A tyrosine in the middle of a beta strand was the landmark of this site on an antibiotic biosynthesis monooxygenase from a Gammaproteobacteria bacterium. The starting nanobody laid its CDR3 loop along that strand, pairing backbone with backbone, while CDR2 covered an adjacent patch of the sheet. Every structure and outcome here came from a prediction model, not an experiment, and real binding may differ.

Target: MAVVLTGYIKVSRSERRVIQQHLAQHIQNTRQEAGCLAFEVNQSAEDDCVFTVFECFKDQAAFESHQARVKVSLWGEISRNAERVYSIETRDAATSVKAL

Starting nanobody: QVQLVESGGGLVQAGGSLRLSCAASRRIGERFAVAWFRQAPGKEREFVAKIQWRFGFPTYGDSVKGRFTISRDKGKNTVYLQMDSLKPEDTAVYYCAAHELRPYRIVTEEDYYWGQGTQVTVSS

This is the structural model for those sequences.
């Protein structure tokens, strides 16, 4: 079952610039992970301290491996005080068919 | 908790448009998302679109991307689904559902507050 994360992070005004400076490398590093199917982070046009996040990983193991790598990465350090507001879901096209 | 009521469903010709509405019985919290799901007869429920309440950031399922637009009006406590370029395969019961956003927590169907659904039928 794929893991899909949607949401945003919000950072302080004082941290915004360093987040912007390291974002491209974080995206590149994440997209190179074997189980990463999609990874998008974009600064909001409405609030430059808010960055929208979309992630898709092939399974829960890939998602957990990503989280473990990020935790010890430079990105993990510079973003550790960010407010993270996420919806994390599994998606499985083969799930059983049931009436509501 | 919150009650959701869908409206705007109906019969439409292929290529046409419909707009669904989802009204909430109480103010939706800033840390909530509202989603549309659909279920056709004999098929599993399918994710359609989701919008985050605070900033209005949308996400779409692959089958509807580019044709459907989700939006919300905080003042009316309502979420909309604009469905354009409708196809017969879009025929389904469309459900509005809401859940609280939390970091590192995988959402299950039990975490959603579900509406009762509205029927959309697209004729060829």
């Amino acid at each position: 079952m794929a893991v899909v994360l949607t949401g945003y992070i919000k950072v302080s005004r004082s941290e915004r610039r360093v987040i912007q400076q390291h974002l491209a490398q974080h995206i590149q590093n994440t997209r190179q992970e074997a189980g990463c199917l999609a990874f998008e982070v974009n600064q909001s046009a409405e609030d430059d301290c808010v960055f929208t996040v979309f992630e898709c990983f092939k399974d829960q193991a890939a998602f957990e491996s990503h989280q473990a790598r990020v935790k010890v990465s430079l990105w993990g350090e510079i973003s550790r005080n960010a407010e993270r507001v996420y919806s994390i879901e599994t998606r499985d096209a083969a799930t059983s068919v049931k009436a509501l | 908790q919150v009650q959701l009521v869908e409206s705007g469903g109906g019969l439409v010709q292929a290529g046409g448009s419909l707009r669904l509405s989802c009204a909430a019985s109480r103010r939706i919290g800033e840390r909530f998302a509202v989603a549309w799901f659909r279920q056709a007869p004999g098929k599993e429920r399918e994710f359609v679109a989701k919008i985050q309440w605070r900033f209005g950031f949308p996400t779409y399922g692959d089958s509807v991307k580019g044709r459907f637009t989700i939006s919300r009006d905080k003042g009316k406590n309502t979420v909309y689904l604009q469905m354009d370029s409708l196809k017969p395969e879009d025929t389904a019961v469309y459900y509005c559902a809401a859940h609280e956003l939390r970091p590192y927590r995988i959402v299950t169907e039990e975490d959603y507050y579900w509406g009762q659904g509205t029927q959309v039928t697209v004729s060829s």

Residues were numbered sequentially along each chain, not by an antibody scheme, making the landmark the target's Tyr86. All mutations were in the nanobody, and each variant was built on and compared with the best design so far, called the template.

## Variant 1: positions 31 and 105

Arginine 31 to histidine in CDR1 was combined with arginine 105 to tyrosine in CDR3. Arg31 had formed a salt bridge with the target's Glu83 and rested against its Val85, while Arg105 only grazed its Ile88. The variant ranked worse than the starting design. The model could not place it reliably on the target. Losing the salt bridge was a plausible cause, though the pair could not separate the mutations.

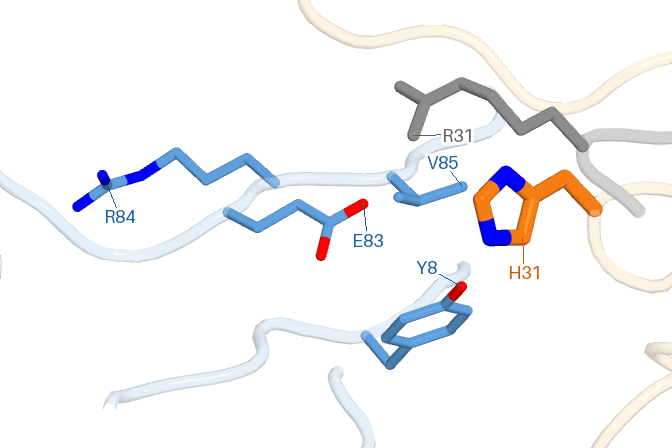
Arginine 31 to histidine near Tyr8, Glu83, Arg84 and Val85, with the old side chain gray, the new one orange and target residues blue. In every panel, a dashed line is a polar contact in that particular model; the discussion ignores those that don't recur across predictions.

## Variant 2: position 31

Arginine 31 to threonine replaced the side chain that reached the target's Glu83 and Val85. It scored far below the template, and no dependable pose emerged. Threonine, short and uncharged, could probably neither reach the glutamate nor complement its charge.

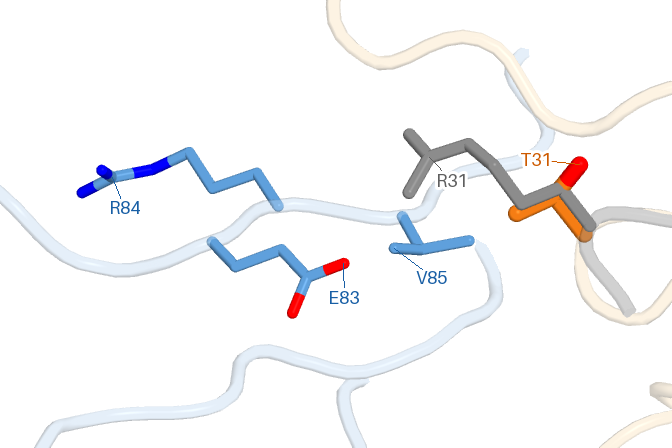
Arginine 31 to threonine beside the target's Glu83, Arg84 and Val85.

## Variant 3: position 31

Arginine 31 to histidine, this time alone, altered the same partner of the target's Glu83 and Val85. The ranking was worse, and the pose again uncertain. This mutation was therefore harmful even with Arg105 intact. Histidine is shorter than arginine and mostly neutral, which suggested that the position needed reach and positive charge.

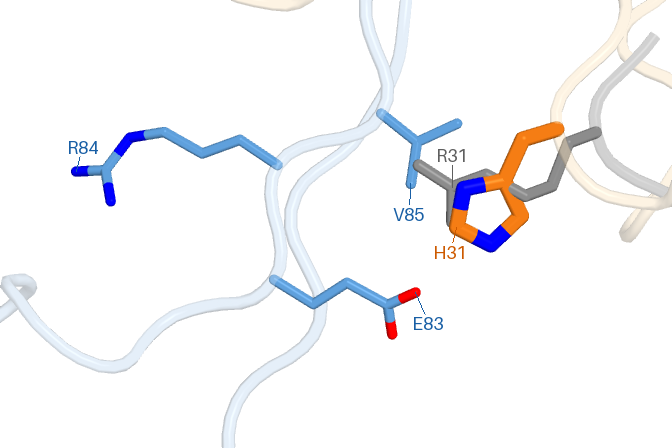
Arginine 31 to histidine beside the target's Glu83, Arg84 and Val85.

## Variant 4: position 99

Histidine 99 to asparagine changed a CDR3 residue that lay against the target's Ser87 and hydrogen-bonded to it. The variant scored below the template, with no trustworthy placement. Asparagine can also form hydrogen bonds, so polarity alone seemed insufficient; it may have filled the space less well.

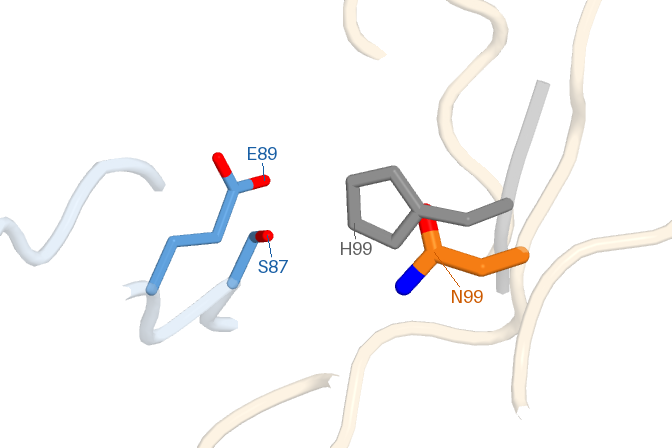
Histidine 99 to asparagine near the target's Ser87 and Glu89.

## Variant 5: position 101

Leucine 101 to proline affected a CDR3 residue lying across the target's Val85, Tyr86 and Ser87. It ranked far better and became the template. Pro101 kept Val85 and Tyr86 but left Ser87, and the nanobody's Lys50 gained a hydrogen bond to the target's Thr6. A compact side chain probably fitted more easily against the strand, letting neighbouring residues resettle.

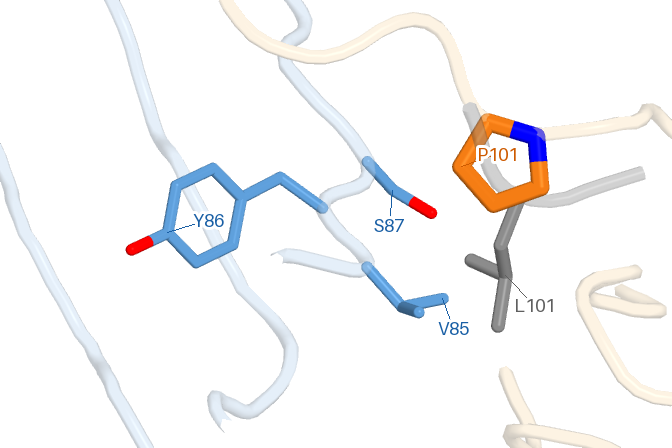
Leucine 101 to proline against the target's Val85, Tyr86 and Ser87.

## Variant 6: position 104

In the Pro101 template, tyrosine 104 to isoleucine removed a CDR3 ring that leaned on the target's Arg84, from a residue whose backbone hydrogen-bonded to the target's Gln67. The result ranked worse. Ile104 made only glancing contact with the target's Phe63, Gln67 and Ile88. A branched side chain may have been a poor substitute for a flat ring against arginine.

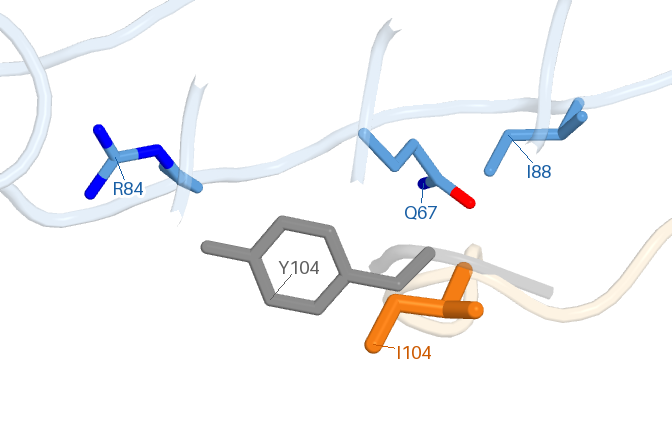
Tyrosine 104 to isoleucine near the target's Gln67, Arg84 and Ile88.

## Variant 7: position 57

Phenylalanine 57 to tyrosine added a hydroxyl to a CDR2 ring nestled among the target's Tyr8, Val50 and Thr52. This scored below the template. Tyr57 retained only Thr52, and the bond from the nanobody's Lys50 to the target's Thr6 disappeared. The patch seemed to fit phenylalanine closely, with little room for a polar tip.

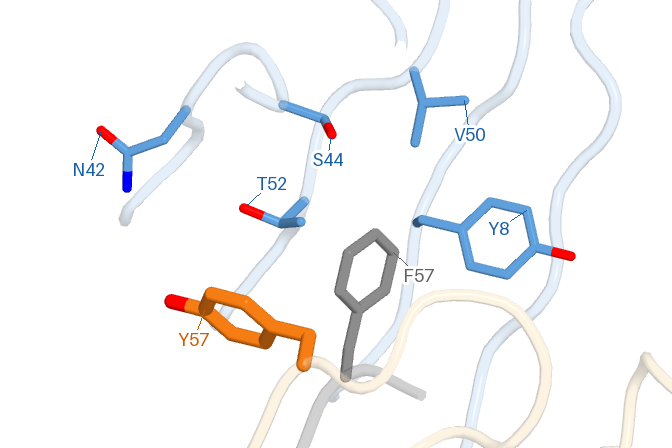
Phenylalanine 57 to tyrosine among the target's Tyr8, Asn42, Ser44, Val50 and Thr52.

## Variant 8: position 99

Histidine 99 to isoleucine took away the side chain that hydrogen-bonded to the target's Ser87. The variant ranked better and was carried forward. Ile99 hardly met Ser87, but the backbone of the nanobody's Glu100 now bonded to that serine, and its Lys50 bonded to the backbone of the target's Thr6. Since asparagine had fared worse, albeit on an earlier template, a nonpolar residue here may have helped by supporting the loop's shape.

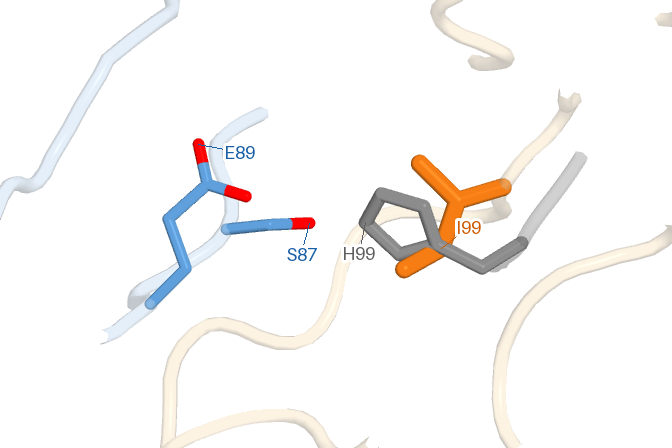
Histidine 99 to isoleucine near the target's Ser87 and Glu89.

## Variant 9: positions 52 and 57

Glutamine 52 to tryptophan and phenylalanine 57 to methionine were made together in CDR2. Gln52 had touched the target's Gly7 and Tyr8, and Phe57 its Tyr8, Val50 and Thr52. The pair ranked worse than the template. Trp52 spread over the target's Thr6, Gly7 and Val85 through Ser87, while Met57 lost Val50. Hydrogen bonds from the CDR3 backbone to Ser87 vanished, perhaps through crowding by tryptophan, although either mutation could have caused the decline.

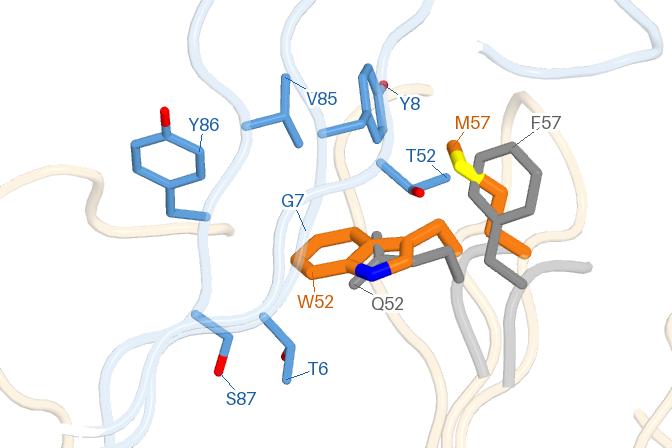
Glutamine 52 to tryptophan and phenylalanine 57 to methionine, with the target's Thr6 through Tyr8, Thr52 and Val85 through Ser87.

## Variant 10: positions 54 and 59

Arginine 54 to glutamate accompanied threonine 59 to tryptophan, both in CDR2. Arg54 had sat near the like charge of the target's Lys10, and Thr59 against the target's Phe54. The variant scored above the template and replaced it. Glu54 made no lasting contact, whereas Trp59 covered the target's Thr6, Gly7 and Phe54. Relief of repulsion and broader packing were both plausible, and neither mutation was tested alone.

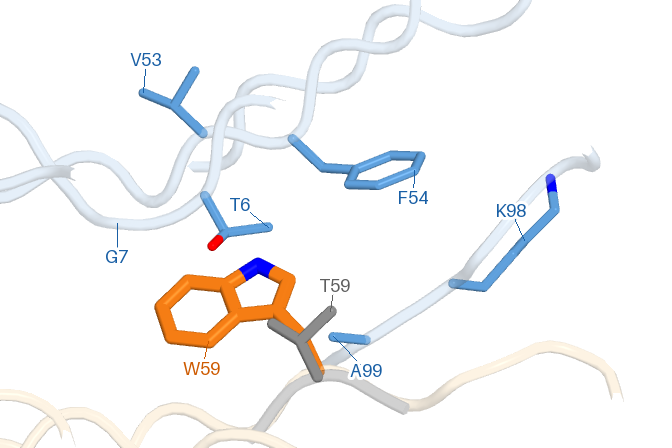
Threonine 59 to tryptophan near the target's Thr6, Gly7, Val53, Phe54, Lys98 and Ala99.

## Variant 11: position 101

Proline 101 to alanine trimmed the residue resting on the target's Val85 and Tyr86. The ranking stayed about level, and the template kept proline. Ala101 held the same contacts, suggesting that small size mattered more here than proline's rigid ring.

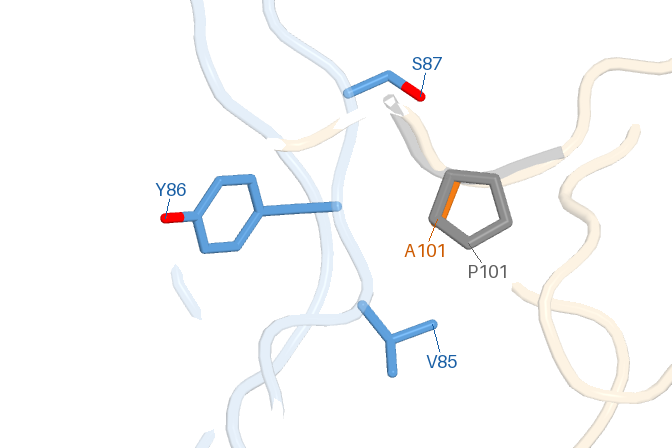
Proline 101 to alanine against the target's Val85, Tyr86 and Ser87.

## Variant 12: position 106

Isoleucine 106 to arginine changed a CDR3 residue set against the target's Gln60, Ile88, Glu89 and Thr90. It scored far below the template. Arg106 kept Ile88 and Glu89 and hydrogen-bonded to Thr90, but lost Gln60. The nanobody's Lys50 and Arg102 also lost backbone-mediated bonds to the target's Thr6 and Ser87, respectively. A long, charged side chain probably disturbed a niche suited to compact hydrophobic packing.

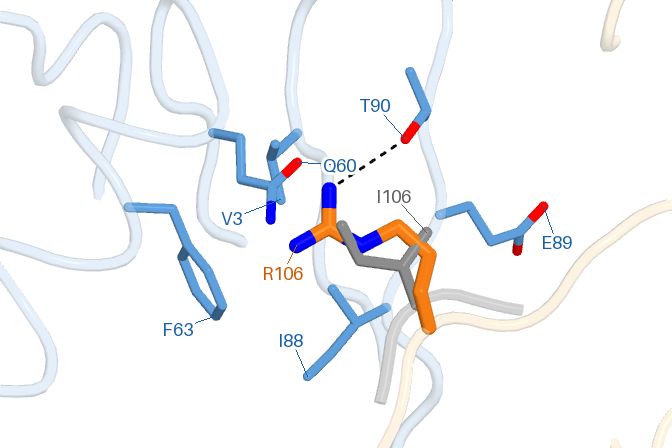
Isoleucine 106 to arginine near the target's Val3, Gln60, Phe63, Ile88, Glu89 and Thr90.

## Variant 13: position 101

Proline 101 to tyrosine put an aromatic ring at the contact with the target's Val85 and Tyr86. The variant ranked far worse, and the model found no convincing arrangement for the complex. With proline and alanine both accommodated, excess bulk was the likeliest explanation.

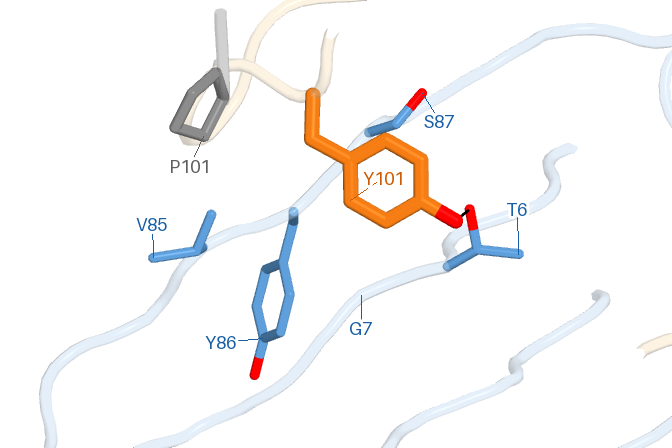
Proline 101 to tyrosine near the target's Thr6, Gly7, Val85, Tyr86 and Ser87.

## Variant 14: position 103

Proline 103 to arginine replaced a CDR3 residue that sat on the target's Tyr86. Its score fell below the template's. Arg103 still touched Tyr86 but also pressed against the target's Arg84. Repulsion between the arginines, or a looser loop without proline, could have accounted for the drop.

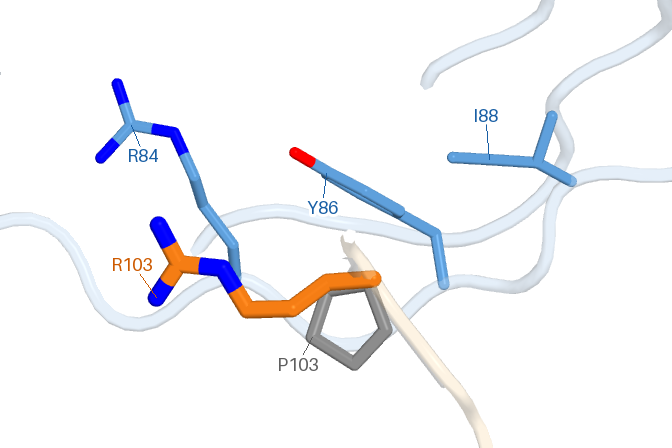
Proline 103 to arginine beside the target's Arg84, Tyr86 and Ile88.

## Variant 15: positions 59 and 103

Tryptophan 59 to isoleucine was paired with proline 103 to glycine. Trp59 had covered the target's Thr6, Gly7 and Phe54, and Pro103 its Tyr86. Together they ranked far worse. Ile59 kept Thr6 but traded the others for the target's Val97 and Ala99, while Gly103 merely brushed Tyr86 and Ile88. Reduced packing and a more flexible CDR3 may both have contributed, in unknown proportions.

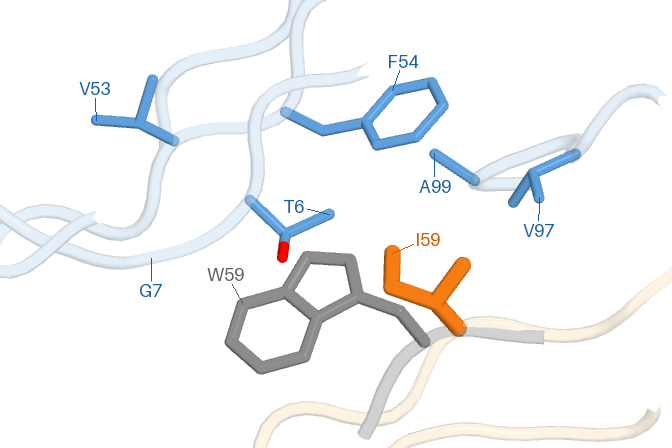
Tryptophan 59 to isoleucine near the target's Thr6, Gly7, Val53, Phe54, Val97 and Ala99.

## Variant 16: positions 52 and 101

Glutamine 52 to isoleucine came with proline 101 to tyrosine. Gln52 had contacted the target's Tyr8, and Pro101 its Val85 and Tyr86. The combination scored far below the template and could not be positioned with confidence. Tyr101 had done the same alone, so little could be learned about Ile52, except that it offered no rescue.

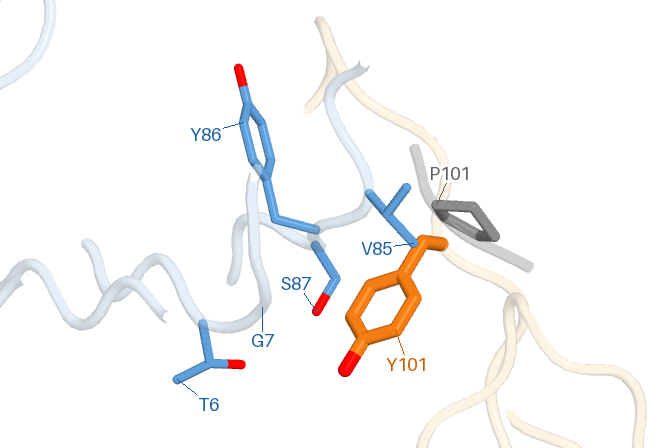
Proline 101 to tyrosine with the target's Thr6, Gly7, Val85, Tyr86 and Ser87.

## Variant 17: position 57

Phenylalanine 57 to leucine removed the ring lying on the target's Tyr8, Ser44, Val50 and Thr52. The variant ranked worse. Leu57 reached only Tyr8 and Thr52. Like tyrosine and methionine, it lost Val50, suggesting that phenylalanine's shape mattered as well as its hydrophobicity.

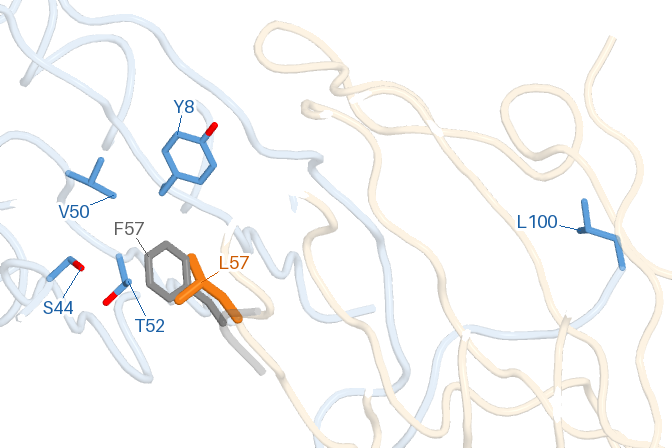
Phenylalanine 57 to leucine among the target's Tyr8, Ser44, Val50, Thr52 and Leu100.

## The resulting design

Variant 10 was the best overall. It carried leucine 101 to proline, histidine 99 to isoleucine, arginine 54 to glutamate and threonine 59 to tryptophan. It ranked far better than the start, and its interface was predicted with confidence.

Final nanobody: QVQLVESGGGLVQAGGSLRLSCAASRRIGERFAVAWFRQAPGKEREFVAKIQWEFGFPWYGDSVKGRFTISRDKGKNTVYLQMDSLKPEDTAVYYCAAIEPRPYRIVTEEDYYWGQGTQVTVSS

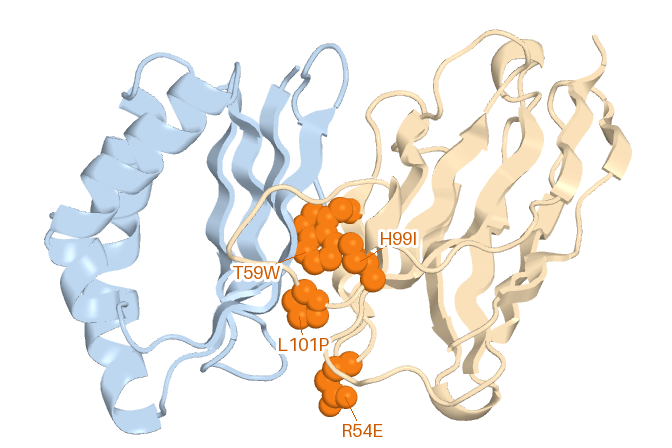
The final complex, with the target pale blue, the nanobody pale orange and side chains differing from the start as orange spheres.

## What the predictions favored

The modelled interface centered on the target strand from Glu83 to Arg91, where the nanobody's Arg102 and Val107 paired their backbones with Tyr86 and Ile88. Along it, the predictions favored arginine at nanobody position 31 opposite the target's Glu83, and proline or alanine at 101 against its Val85 and Tyr86. They also preferred nonpolar isoleucine at nanobody positions 99 and 106, proline at 103 and tyrosine at 104.

In CDR2, they favored phenylalanine at 57 over the target's Tyr8, Val50 and Thr52. Tryptophan at 59 and glutamate at 54 were supported only as a pair. The nanobody's Phe47, Lys50, Phe55, Asp62 and Tyr112 also made contacts but were never varied.

The predictions disfavored shortening the nanobody's Arg31, adding bulk at 101, placing arginine at 103 or 106, and altering the ring at 57. New contacts did not by themselves improve a design: the variants with Trp52 and Arg106 each gained some, yet lost hydrogen bonds elsewhere and ranked lower.